Side-chain swaps in a minibinder against a DUF4352 domain-containing protein

The starting design is a 64-residue minibinder that lays three helices against a DUF4352 domain-containing protein from Dermacoccaceae.

Target sequence: MCEDTGSYTIDRGSVSAKPLNTVQKGKGIGGTIDISFGQPTLDTSSGNSFFPGEGMQTVIYPVTLKLSDGDFFTASYLKFGLTDQSGNPCKADVLNAVISGSDKLDVESLSPGDTLTKKLAFAVPVGADLSKYSLVFNDDSNGDAEVAWTAK

Starting design: MDKNAKKLVKFIRKTKDPEQYKNILKDIALFAPDGPEEYVELVENAPPEEYESILDEILDILEN

Predicted complex (target, then binder):
């Protein structure tokens, strides 16, 4: 099972998950963002003993963000998470153990009409059934998910 | 300073509600060049009376 004990983790909450490839809207302070995830990839050749860690493997998600309404949106990997079937948050690759800096969804400033695609990486148990996992978004970087997707 | 960070600073200066202030401050903290996670965590765990001091610290970093 996943476990991430950071104070900025997103809880699964009760929001209904949509299929992985569904574009959904996230609300930010300055605008509304269109969010979609592509198909995950497993990475078994990168990382170290701290990430993904013993007994874990890395799953990588492309994420596409488009500022569809409003004046601005501040994107960050801190606003996204992966949760297991029990709702436990999965550890994220925050120190670039797997995703190189230019490919990582780091802090990104979107203006009207901007679209970007970046990557998020999470540690999941070897053999995890991702169809039972959920990707989550919360603009406040913690608390219950405002938007969710099935992770496969 | 980033254009979106400037907009957030304008919003936070008009904000009286502590929970809204906190959420805007966390977005401003994302622009910290070294360890945005630490600043977001600092804001998350701070009492409301510390928010303005934390903002001043972050703005000093962003302007230098």
């Amino acid at each position: 099972m996943c476990e991430d004990t950071g104070s900025y983790t997103i809880d699964r909450g009760s929001v209904s998950a949509k299929p992985l490839n569904t574009v959904q809207k996230g609300k930010g302070i300055g605008g509304t963002i269109d969010i979609s995830f592509g198909q995950p990839t497993l990475d078994t050749s990168s990382g170290n003993s701290f990430f993904p860690g013993e007994g874990m493997q890395t799953v990588i998600y492309p994420v596409t963000l488009k500022l569809s309404d409003g004046d601005f949106f501040t994107a960050s990997y801190l606003k996204f998470g992966l949760t297991d079937q029990s709702g436990n948050p999965c550890k994220a690759d925050v120190l670039n153990a797997v995703i190189s800096g230019s490919d990582k969804l780091d802090v990104e400033s979107l203006s009207p009409g901007d679209t970007l695609t970046k990557k998020l990486a999470f540690a999941v148990p070897v053999g995890a059934d991702l169809s039972k996992y959920s990707l989550v978004f919360n603009d406040d970087s913690n608390g219950d998910a405002e938007v969710a997707w099935t992770a496969k | 300073m980033d254009k979106n960070a400037k907009k957030l600073v304008k919003f936070i200066r008009k904000t009286k509600d502590p929970e809204q202030y906190k959420n805007i401050l966390k977005d401003i903290a994302l622009f910290a060049p070294d360890g945005p996670e630490e600043y977001v965590e600092l804001v998350e765990n701070a009492p409301p009376e510390e928010y303005e001091s934390i903002l001043d610290e972050i703005l000093d970093i962003l302007e230098n």

Binder helix 1 sits against target I29, D71, F72 and S109. Helix 2 spans target I29, T74, L78 and K79 and meets the loop from D139 to N142, while helix 3 reaches target Y8, Y77, L78 and N142. All structures and outcomes here are model predictions, untested by experiment. Each mutant is built on and compared with the working design, the best one up to that point. Swapped residues always belong to the binder.

1. N4->L + E37->P changes two helices. N4 rests on target F72 and S109 and hydrogen-bonds to the F73 backbone; E37 touches target Y8, Y77 and L78, with a hydrogen bond to Y77. Predicted binding is greatly reduced, and the mutant cannot be placed reliably. Leucine cannot replace the amide's hydrogen bond and proline may disturb helix 3, so either could be responsible.

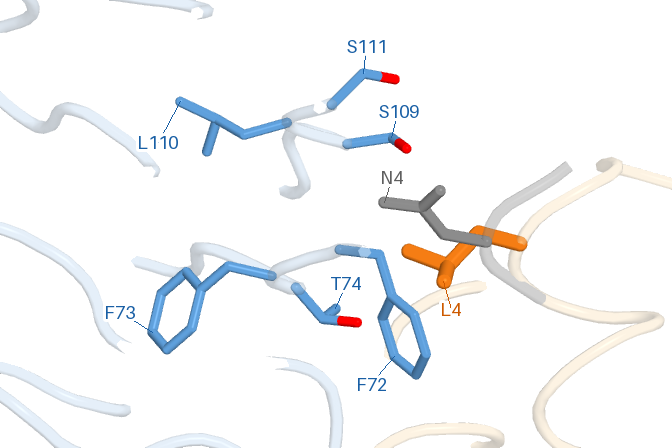
N4->L near target F72, F73 and S109, with the old side chain gray, the new one orange and target residues blue. In every panel, a dashed line is a polar contact in that particular model; the discussion ignores those that don't recur across predictions.

2. L8->F + E37->I replaces a leucine lying against target I29 and F72, and the glutamate bonded to target Y77. This mutant is a poorer predicted binder. F8 loses target I29, I37 loses target Y77, and binder K7 gives up its salt bridge to target D71. New contacts along helix 2 apparently do not compensate.

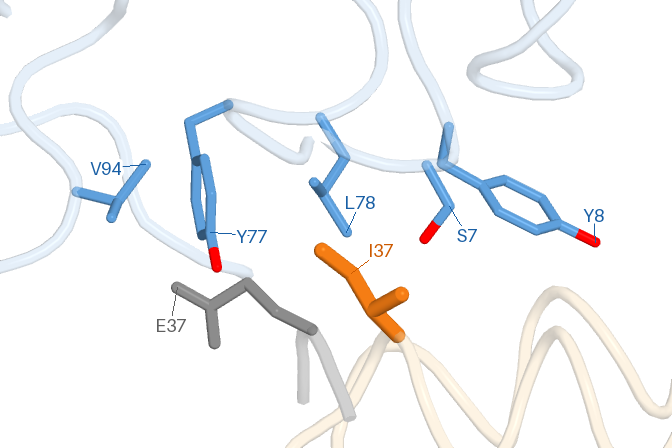
E37->I beside target Y8, Y77 and L78.

3. N4->W + E44->H exchanges the asparagine bonded to the target F73 backbone and the glutamate bonded to target N142. Predicted affinity falls steeply, and no dependable binding geometry emerges. Tryptophan may be too bulky for the asparagine's site, although the two swaps are not separated.

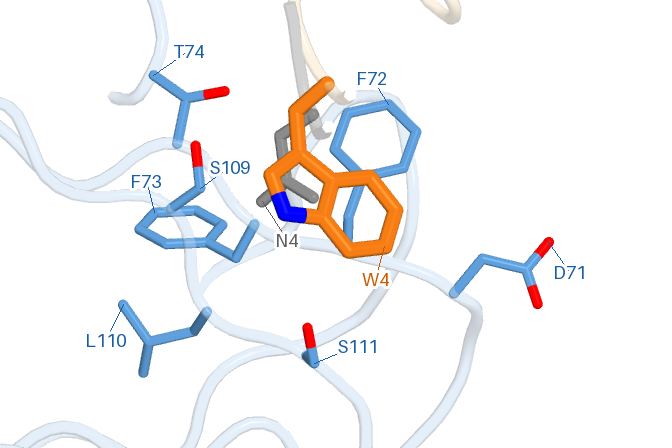
N4->W with target F72, F73 and S109.

4. E37->F + E44->Q alters the glutamates that hydrogen-bond to target Y77 and N142, respectively. The pair is predicted to be tolerated, without a clear gain, and is not kept. F37 lies against target Y8, L78 and V94 and bonds to Y8 through the backbone, while Q44 only grazes target N142. Added nonpolar contact may offset the lost hydrogen bonds.

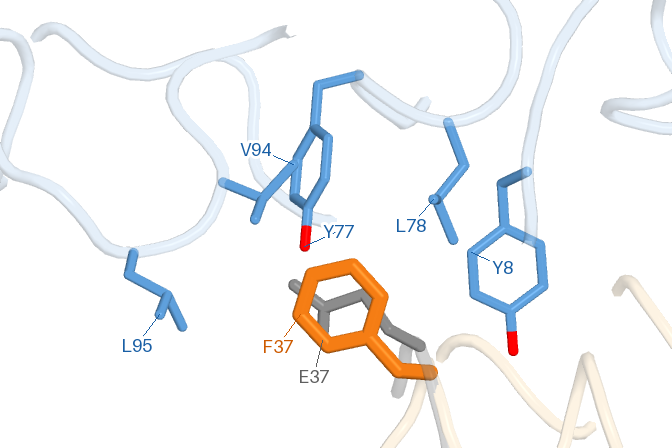
E37->F among target Y8, Y77, L78 and V94.

5. D2->E + E37->D lengthens the side chain bonded to target S109 and shortens the one bonded to target Y77. Predicted binding is reduced, and the mutant's position on the target is uncertain. Both charges are preserved, which suggests that reach matters at one or both sites.

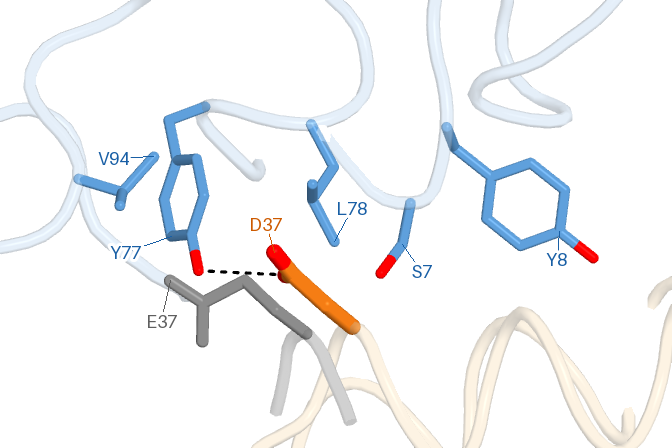
E37->D near target Y8, Y77 and L78.

6. K26->E reverses the charge of a lysine that lies along target D140 and hydrogen-bonds to its backbone and to N142. The swap is predicted to be severely damaging, leaving no trustworthy pose. Repulsion from target D139 and D140 is a likely cause, along with the loss of a hydrogen-bond donor.

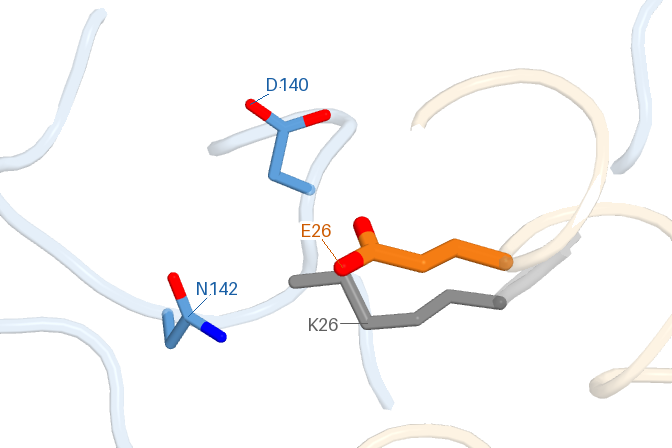
K26->E beside target D140 and N142.

7. N23->F puts an aromatic ring in place of an asparagine touching target D140. Predicted affinity falls, even though F23 spreads across target I29, D139 and D140. The nonpolar ring may shield the two carboxylates from water without offering them a hydrogen bond.

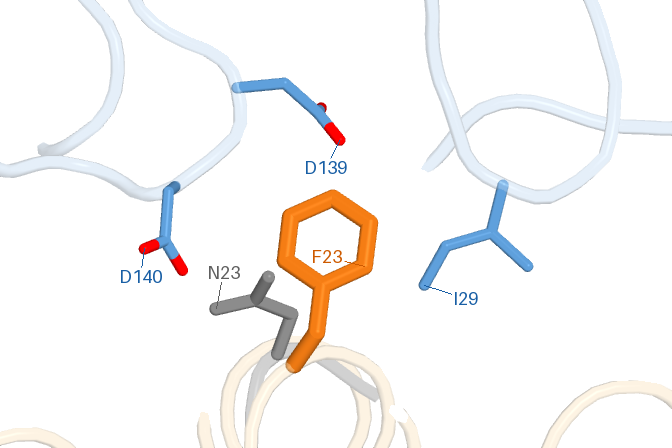
N23->F with target I29, D139 and D140.

8. E41->M + E44->Q neutralizes two glutamates on helix 3, the first against target Y8 and the second bonded to target N142. Predicted binding is improved, and both swaps enter the working design. M41 touches target S7 and Y8, while Q44 stays against target N142 without the hydrogen bond. Better packing or less negative charge near an acidic target may help, but neither swap can be credited alone.

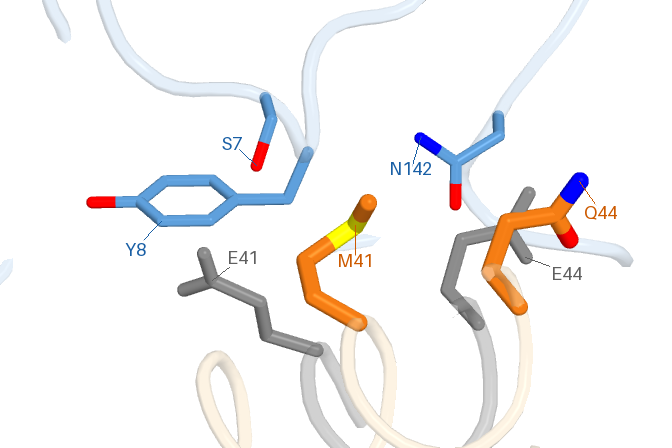
E41->M + E44->Q near target S7, Y8 and N142.

9. N4->M + L30->D replaces the asparagine, now bonded to the target L110 backbone, and a leucine covering target T74, S76 and L78. The result is a far poorer predicted binder that finds no convincing placement. Methionine cannot donate the amide's hydrogen bond, and aspartate would bury a charge where leucine packed; both plausibly contribute.

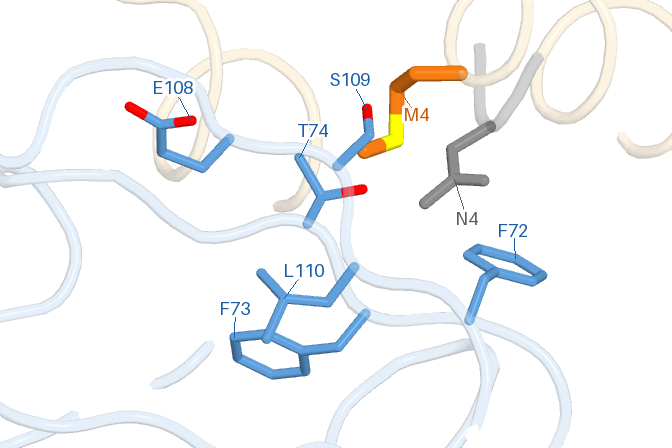
N4->M, laid onto the earlier design's pose, with target F72, F73, S109 and L110.

10. N23->H changes an asparagine that only brushes target I29 and D140 in the working design. Predicted affinity rises, and the swap is carried forward. H23 contacts target I29, D139 and D140 and hydrogen-bonds to D139, while binder K26 gains a salt bridge to target D140. The phenylalanine in mutant 7 gives similar packing and the same salt bridge, so histidine's polar ring and hydrogen bond probably make the difference.

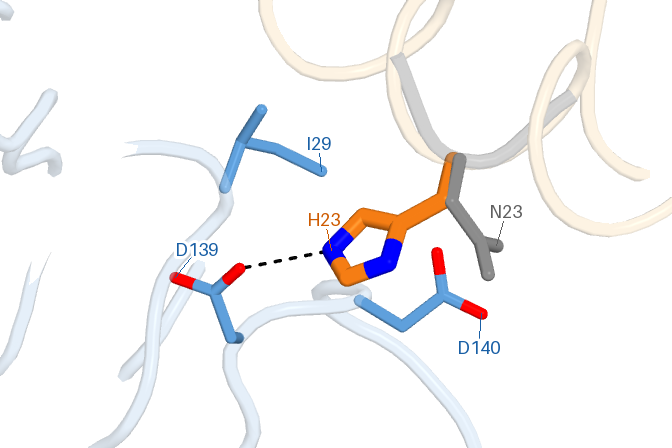
N23->H with target I29, D139 and D140.

11. L8->Y + L30->I exchanges two leucines, the first on target I29 and F72, the second on target T74, S76 and L78. Predicted binding is sharply reduced. Y8 leaves target I29 and hydrogen-bonds to T74, while I30 touches target S76 and V107. Both positions give up a nonpolar partner, and this mutant alone cannot show which loss matters.

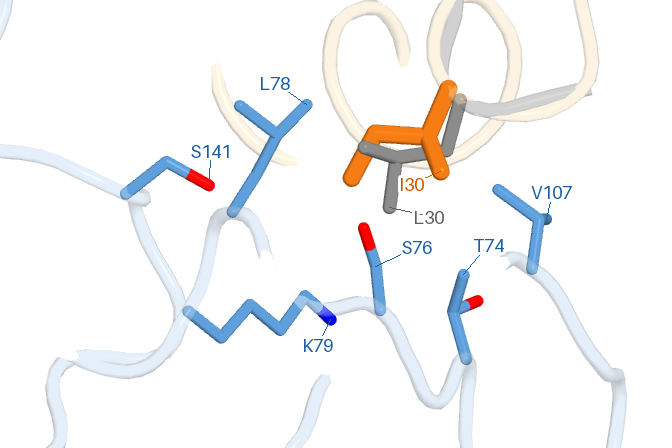
L30->I among target T74, S76, L78 and V107.

12. L30->I alone replaces the leucine over target T74, S76 and L78 with its isomer. Predicted binding is essentially unchanged, and the working design keeps leucine. I30 again meets target S76 and V107, apparently an even trade of packing partners. This points to L8->Y as the liability in mutant 11.

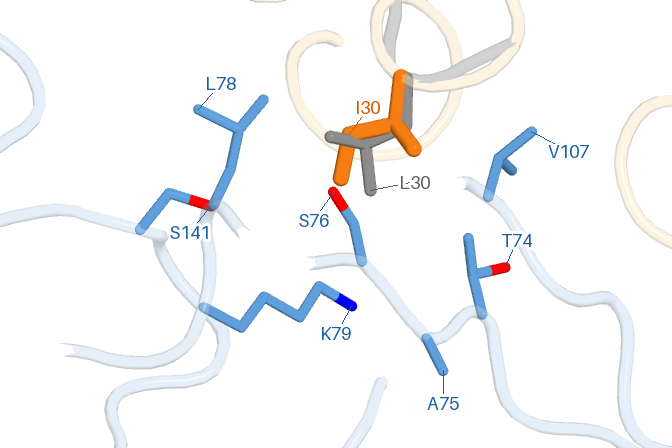
L30->I beside target T74, A75, S76, L78 and V107.

13. L8->Y + K10->E changes the leucine on target I29 and F72 and a lysine with no lasting target contact. The combination is predicted to be very damaging. Y8 bonds to target T74 but loses I29, binder F11 comes off target F72, and E10 stays clear of the interface. Disturbed packing around position 8 seems the likelier cause.

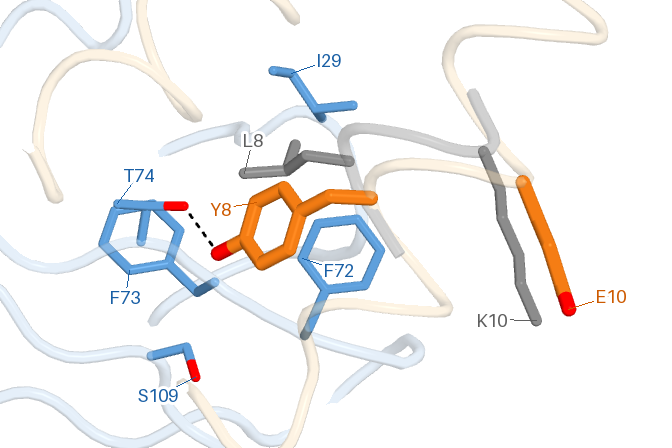
L8->Y + K10->E, with target I29, F72, T74 and S109.

14. L8->Y by itself enlarges the side chain lying against target I29 and F72. Predicted affinity falls a long way. Y8 hydrogen-bonds to target T74 and S109 but no longer reaches I29, and binder N4 and F11 both lose target F72. The ring probably crowds its neighbors, at a cost that the new hydrogen bonds do not repay.

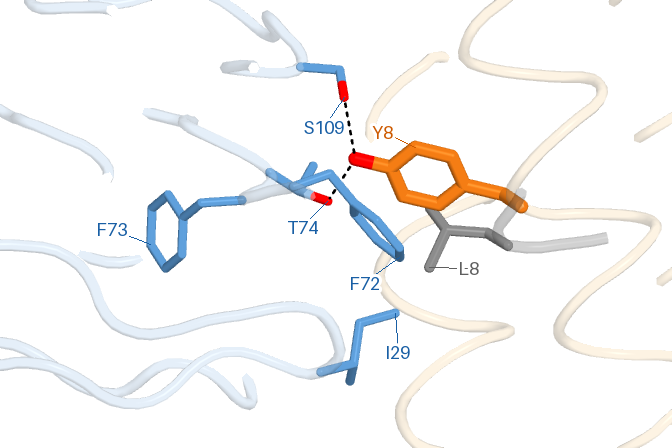
L8->Y near target I29, F72, T74 and S109.

15. L30->Y introduces a phenol ring where leucine meets target T74, S76 and L78. This mutant is a much poorer predicted binder. Y30 keeps those partners, adds target K79 and V107, and hydrogen-bonds to target S141. The contacts do not explain the loss, though the ring may be too large for the site.

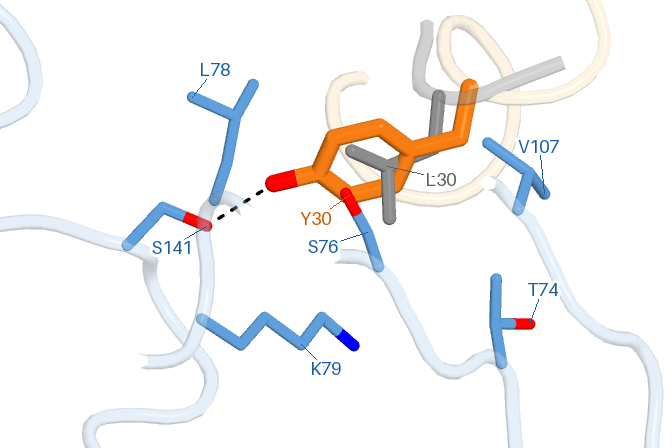
L30->Y among target T74, S76, L78, K79, V107 and S141.

16. L8->Y + D34->I alters the leucine against target I29 and F72 and a loop aspartate with no steady partner on the target. Predicted binding is heavily reduced. Y8 again trades target I29 for hydrogen bonds to T74 and S109, and binder N4 loses target F72 and its bond to the L110 backbone. I34 makes no consistent contact, so the tyrosine probably accounts for the result.

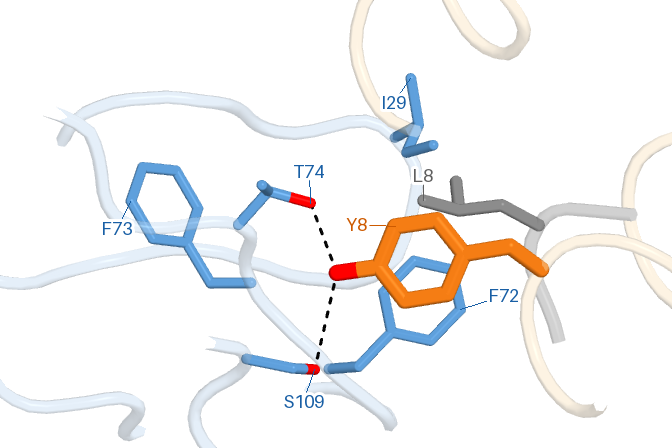
L8->Y beside target I29, F72, F73, T74 and S109.

17. L8->Y + F11->M changes two residues a helical turn apart, both resting on target I29 and F72. Together they are predicted to be tolerated, but offer no clear gain and are not kept. Y8 now retains target I29 and F72 while bonding to T74, and M11 also touches I29 and F72. The flexible methionine plausibly makes room for tyrosine that phenylalanine does not.

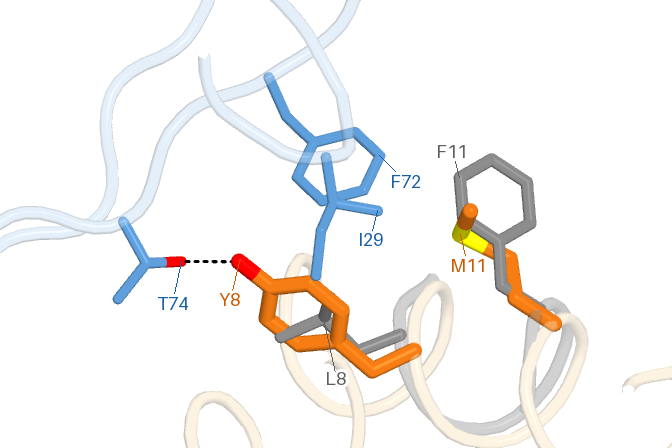
L8->Y + F11->M with target I29, F72 and T74.

18. N4->Y replaces the asparagine that sits on target F72 and S109 and bonds to the backbones of F73 and L110. Predicted affinity falls. Y4 keeps the packing partners and hydrogen-bonds to target S111, but both backbone bonds disappear. A small amide seems better suited to pairing with these strands.

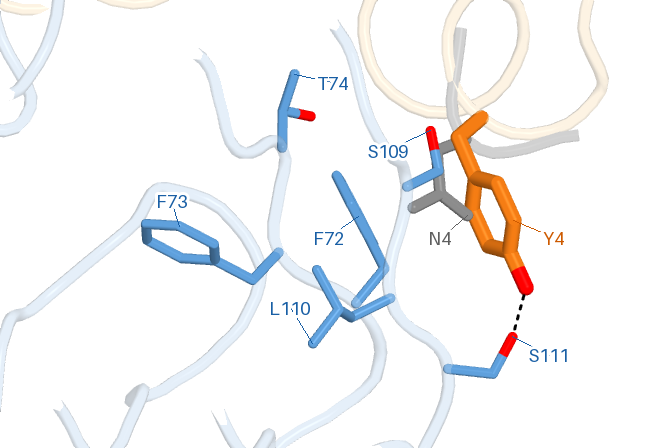
N4->Y near target F72, F73, S109, L110 and S111.

The best design overall is mutant 10, which carries N23->H + E41->M + E44->Q. It is a far better predicted binder than the starting design, and its interface is modelled with confidence.

Final design: MDKNAKKLVKFIRKTKDPEQYKHILKDIALFAPDGPEEYVMLVQNAPPEEYESILDEILDILEN

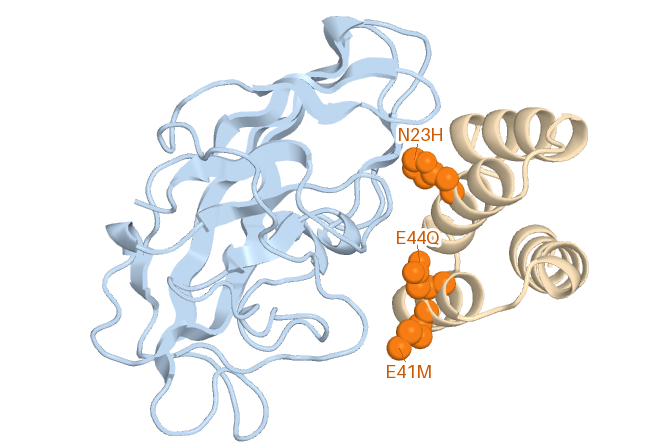
The whole final complex, with the target pale blue, the binder pale orange and the side chains that differ from the start as orange spheres.

On binder helix 1, the predictions favor a small amide at position 4 to bond with the target backbone at F73 and L110; every mutant that replaces this asparagine fares worse. Positions 8 and 11 need hydrophobic side chains that can share target I29 and F72. Leucine with phenylalanine serves, as does tyrosine with methionine, whereas aromatic rings at both positions are disfavored.

On helix 2, the predictions favor hydrogen-bond donors and positive charge facing target D139 and D140, supplied by binder H23 and K26. Phenylalanine at 23 and glutamate at 26 are best avoided. Position 30 suits a medium aliphatic side chain, leucine or isoleucine, rather than tyrosine. Binder D27 pairs with target K79 and binder F31 covers target T74 and V107, though neither is varied here.

On helix 3, the predictions favor the neutral pair M41 and Q44, near target S7 and N142. Glutamate at 37 reaches target Y77, and phenylalanine appears acceptable there, while mutants carrying proline, isoleucine or aspartate fare worse, each alongside a second swap. Throughout, added contacts alone do not raise predicted affinity: the favored side chains match the local charge and leave their neighbors' packing intact.